User: How can a small protein grip a surface that mixes charged side chains, nonpolar patches and exposed backbone? The target is an antitoxin SocA-like Panacea domain-containing protein from Gammaproteobacteria, and the binder is a 73-residue minibinder.

Target: MSNRIEFQFNAQKALEVILWLATKKPNIGYHALLKTLFFAEEYHLNHYGRTIVGDVYLAMDYGPVASTTYDLLKQEALAVELLDEDLPFENVHKKITPLRKPDLRKLSPSDIEALEYAVSQYGHYDFKRLTDITHQHPAWKKAREHDEHNPRMDYKDFLKESDDEIIQDLIDNSKLMRL

Starting binder: MKYIISLDKISEDGKEYLSLIRNEKKEFIKFLDKNGKILKILPLTKEEYKEILKKAKTFEELEKKFKEIERKQ

Folding the sequences together gives this model.
């Protein structure tokens, strides 16, 4: 039995988030997109007890990465098969261009709140600054304490203020949620 | 943390949504307009909360359950 805060990944929602971010920040690179998503999901978890898309985060060399969302951005065949449509964005030289507007019926007002927060606070930083900021993040540091390649981050380490009761509550609730 | 938002579903026309929420002691379902204004809020039993969380996958399913609970109260 998993003793982690762990959500069911929602590929369709992740797609709409990609489109939303790429619409908000024209010509966004996918490193910046992934880091902005990370901050939005940290915000949403701390404020509202869940993430937005329900991905697994890996502590990679240049910071936290939402694993399956990254595969979607790279257009990996297995990730693309999770979707019912041809990918509605282009990835040219690691820059994302949306080919349609996001379907806002898939994103709740709190999801949008978190995404707008992340764009406002972090959307103007370059690659080096985002890498430096996320390298300071306790969840990234803790995952990297052991000699493991691209180790999985733990959502409990995203929490700014928590105790064992809050963590256990989020673990239990995450198993029941549909994002 | 303000409260846990366990489920959000948005109507097909994008104008309304239903939120399943809880804090440390209580479970609720909120009916809201597109701007986040609360139109109605209903307390839930823990059994109702768990059933909704497990079974309601769409706005329409959640709305049906909301109306059933509203009628009983």

Expert: It has to cover nonpolar atoms while finding partners for the polar groups it buries. Here the binder's N-terminus and first strand run along the site, with its second strand and first helix also making contact. All structures and effects are computed by structure prediction, with nothing measured in a lab.

User: The first step is Y17F, on the second strand. The tyrosine rests against target P109.

Expert: Predicted affinity rises sharply, making this the current lead. F17 still meets P109, but the pose shifts: binder Y3 reaches target I166 and D169, while binder M1 and K2 lose contacts. The ring probably suits proline better without a hydroxyl to desolvate, though the shift may also contribute.

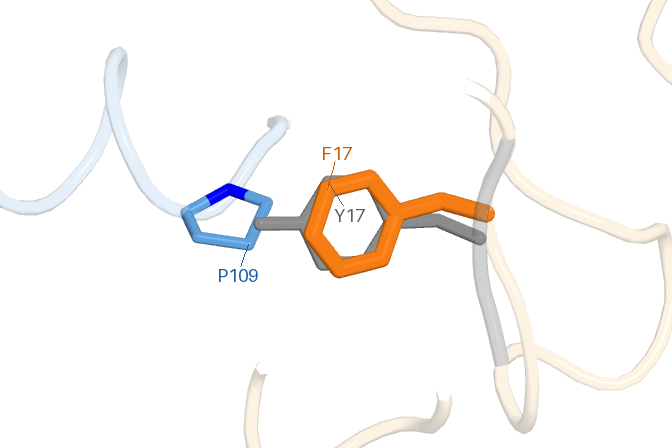
Y17F beside target P109, with the old side chain gray, the new one orange and target residues blue. In every panel, a dashed line is a polar contact in that particular model; a bond that most other predictions lack is treated as absent in the text.

User: What about D8L? This first-strand aspartate forms a salt bridge with target R50 and a hydrogen bond to S108.

Expert: A large predicted loss follows, with no reliable placement of the binder. Leucine can make neither interaction, which suggests this spot needs polarity.

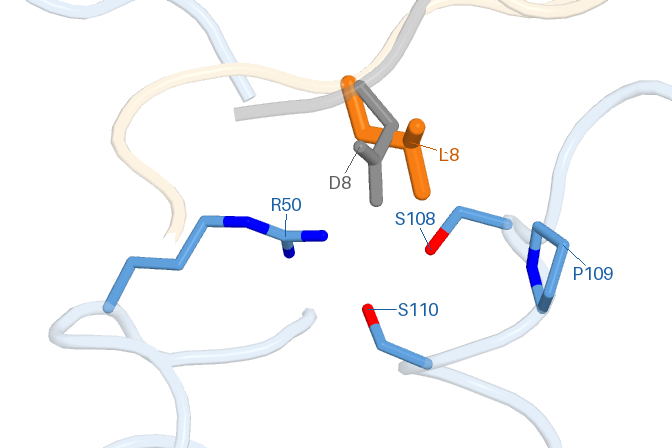
D8L overlaid on the lead's pose, near target R50, S108, P109 and S110.

User: On the same strand, I5 contacts target G49, L170 and N173. What does I5Y do?

Expert: The modelled interface deteriorates badly. Y5 lies against target D169 and L170, and binder Y3 loses its hydrogen bond to D169. The ring may be too bulky for the space.

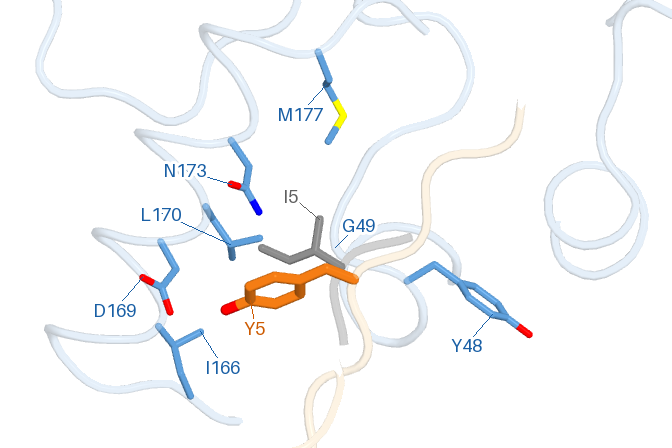
I5Y among target G49, D169, L170 and N173.

User: Binder E12, in a loop, makes a backbone hydrogen bond to target R105. How does E12Y fare?

Expert: It is predicted to be very damaging, leaving the binding mode uncertain. A backbone bond need not depend on the side chain, so the contacts don't explain this.

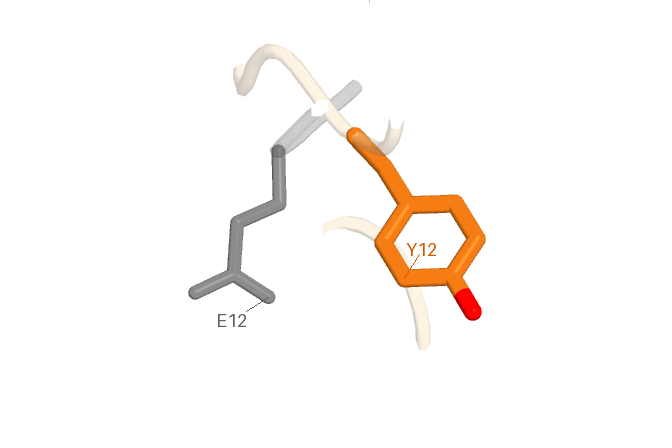
E12Y overlaid on the lead's pose, with no target residue close enough to draw.

User: R22, on the binder's second strand, forms a salt bridge with target D169. And R22K?

Expert: Predicted affinity falls steeply, and no dependable pose emerges. The charge is unchanged, so arginine's reach or its flat, hydrogen-bonding guanidinium may be what matters.

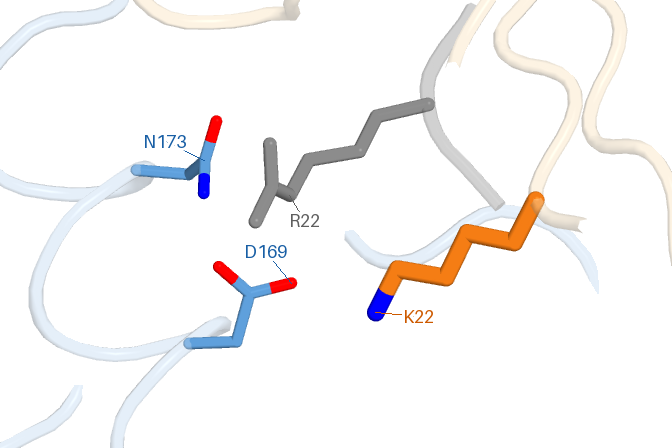
R22K overlaid on the lead's pose, near target D169 and N173.

User: Next is Y3F, near the binder's N-terminus. Y3 touches target I166 and hydrogen-bonds to D169.

Expert: This is predicted to be neutral, so the lead keeps tyrosine. F3 sits against target G49, I166 and L170, and that nonpolar contact may offset the missing hydrogen bond.

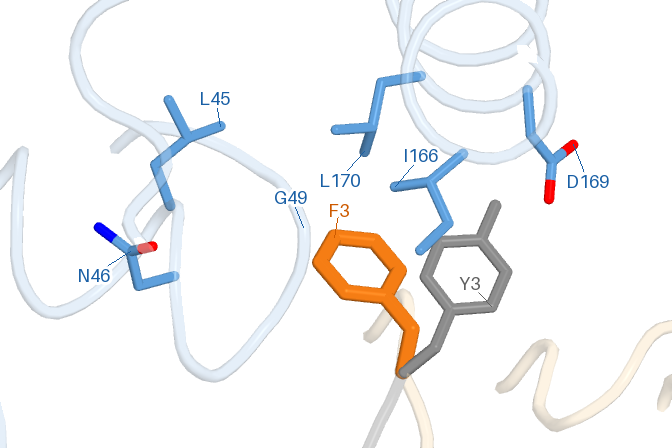
Y3F near target G49, I166, D169 and L170.

User: First-strand I10 nestles against target R105, L107 and S108. What happens with I10Q?

Expert: The mutation is predicted to be strongly deleterious, and the binder has no well-defined position. Isoleucine probably covers nonpolar atoms there that a polar amide suits poorly.

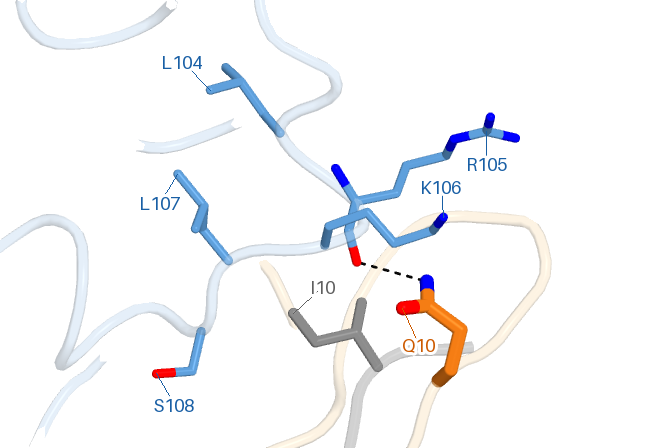
I10Q beside target R105, L107 and S108.

User: G14, in a binder loop, only grazes target R105. What about G14D?

Expert: The predicted loss is large, with no trustworthy pose. Although aspartate could pair with arginine, the loop may need a backbone shape that glycine adopts more easily.

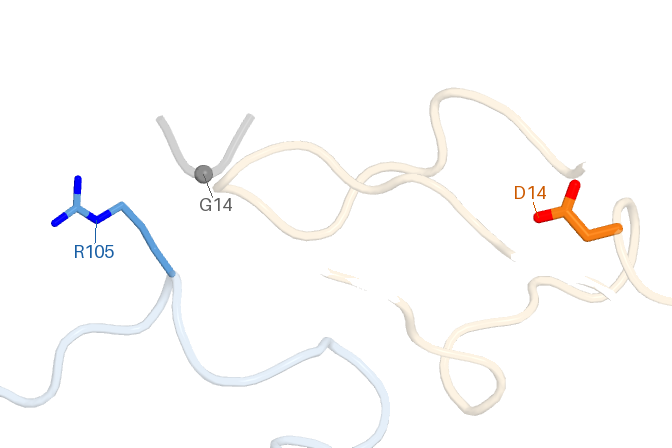
G14D overlaid on the lead's pose, near target R105.

User: Back at binder E12, with its backbone bond to target R105, what does E12L do?

Expert: Predicted affinity drops heavily, and placement is again uncertain. Both replacements remove a negative charge, so glutamate might complement the basic patch nearby or support the loop, but no side-chain contact confirms that.

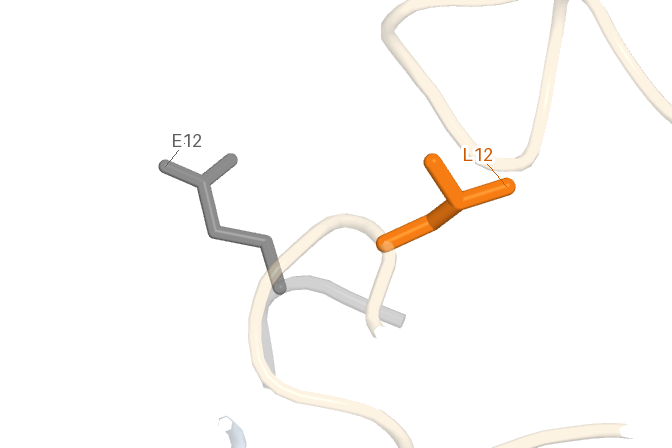
E12L overlaid on the lead's pose, with no target residue within drawing range.

User: Then comes S6F, on the first strand. S6 lies against target Y48 and makes backbone hydrogen bonds with Y48 and R50.

Expert: The modelled interface deteriorates. The pose shifts, with F6 meeting target N173 and M177 and pairing its backbone with R178, while binder Y3 leaves I166 and D169. The ring likely cannot fit where serine does.

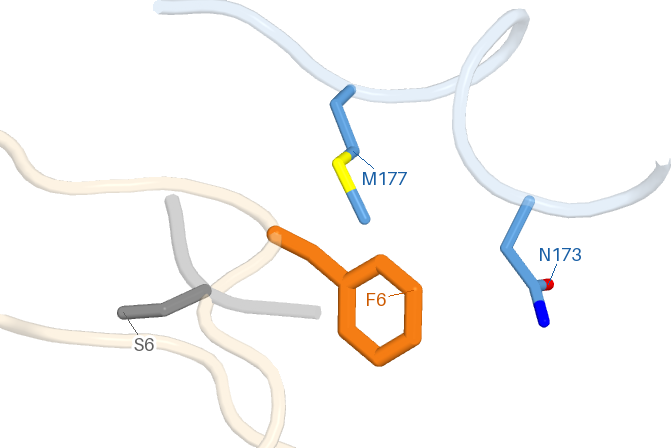
S6F near target N173 and M177, with the old binder overlaid on the new pose.

User: How about I5L? The binder's isoleucine touches target G49, L170 and N173.

Expert: It is predicted to be beneficial and joins Y17F in the current lead. L5 contacts target R50 and M177 instead. Binder M1 reaches target N46 and binder K2 engages H47 and Y48, while Y3 gives up I166 and D169. Branching farther from the backbone may seat the strand better.

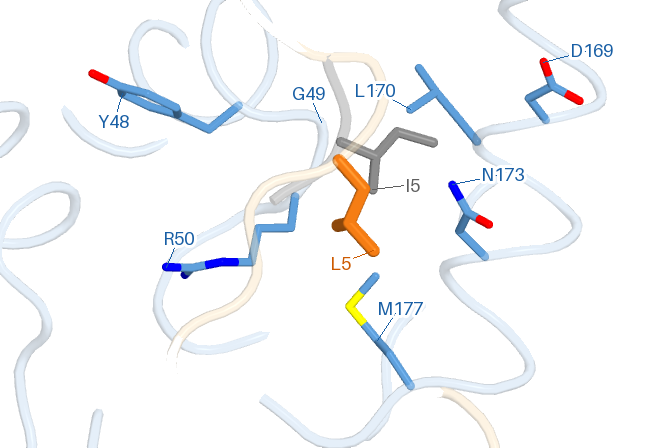
I5L among target G49, R50, L170, N173 and M177.

User: Binder M1 now rests on target N46. What does M1W do?

Expert: Predicted affinity falls. W1 merely brushes target E161 and I166, and binder K2 and Y3 lose their backbone bonds with target H47. The bulky indole seems to displace the N-terminus.

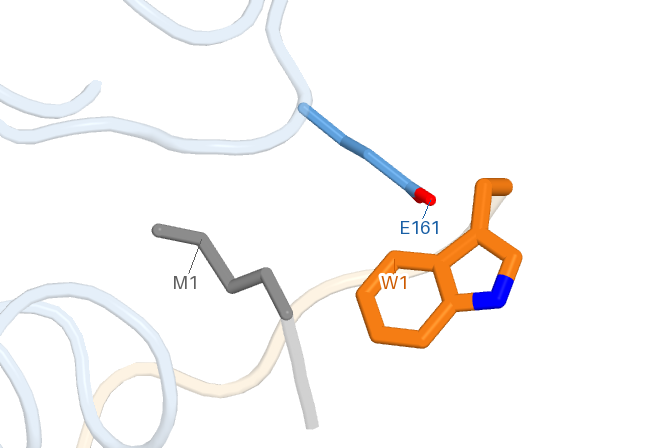
M1W near target E161, with the old binder overlaid on the new pose.

User: Binder F17 sits against target P109. And F17W?

Expert: That gives a predicted loss. W17 still touches P109, so the contacts offer little explanation. Tryptophan and tyrosine are both larger and more polar than phenylalanine, and either property could count against them.

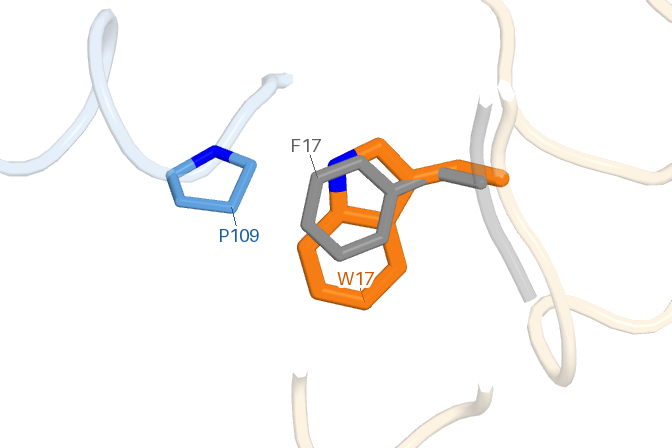
F17W beside target P109.

User: What of L5M, where the binder's leucine meets target R50 and M177?

Expert: It is predicted to be deleterious. M5 keeps M177 but trades R50 for G49, and binder M1 and K2 lose their hold on target N46, H47 and Y48. A flexible, unbranched chain may brace the strand less well.

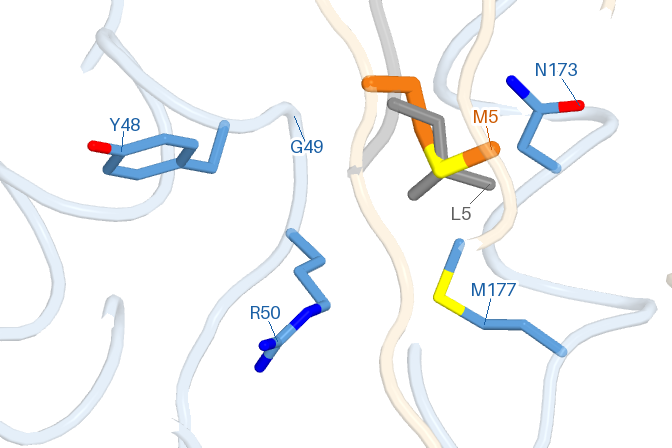
L5M near target G49, R50 and M177.

User: L7, also on the first strand, leans on target M177. How does L7F fare?

Expert: The modelled interface deteriorates greatly. F7 leaves M177 and only skims target R178, while binder L5 loses target R50. The rigid ring probably fits poorly and disturbs its neighbours.

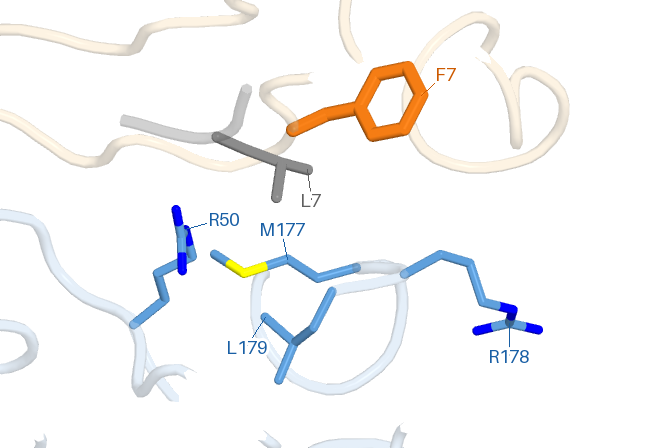
L7F near target R50, M177 and R178.

User: And L5V, replacing the binder leucine that touches target R50 and M177?

Expert: It is predicted to be highly damaging. V5 reaches only target G49, and binder K2 and Y3 lose their backbone bonds with H47. Binder D8 gains a salt bridge with R50 and a hydrogen bond to S110, without rescuing the design. Valine is probably too short to reach M177.

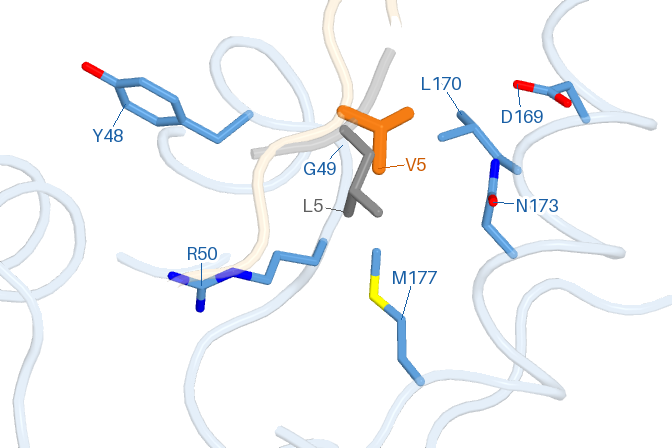
L5V near target G49, R50 and M177.

User: Which design is best overall, and what does this target want?

Expert: The best carries Y17F and I5L, with a confidently modelled interface and a large predicted gain over the start.

Final binder: MKYILSLDKISEDGKEFLSLIRNEKKEFIKFLDKNGKILKILPLTKEEYKEILKKAKTFEELEKKFKEIERKQ

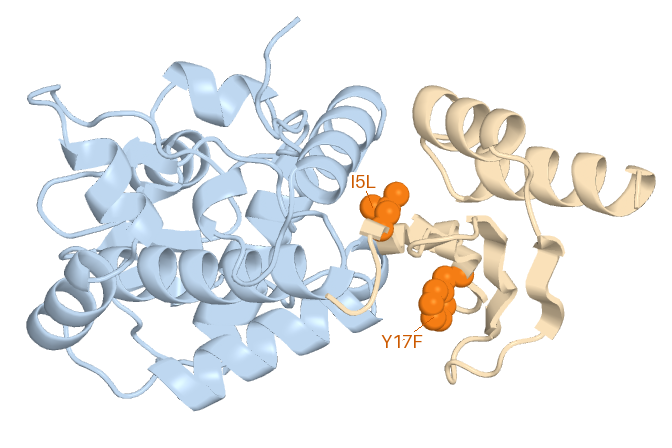
The final complex, with the target pale blue, the binder pale orange and the mutated side chains as orange spheres.

The predictions favor closely fitted nonpolar side chains on the binder: phenylalanine at 17 against target P109, leucines at 5 and 7 against M177, and isoleucine at 10 against R105, L107 and S108. Position 3 accepts either tyrosine or phenylalanine in the one comparison made.

They also favor a small serine at 6, whose backbone pairs with target Y48, aspartate at 8 for S108, and arginine at 22 for D169. The loop beside target R105 does best with glutamate at 12 and glycine at 14, for less certain reasons.

The changes they disfavor are aromatic rings at binder positions 1, 5, 6 and 7, a larger ring at 17, a shorter or unbranched chain at 5, a polar amide at 10, lysine at 22, and hydrophobic replacements for the acids at 8 and 12.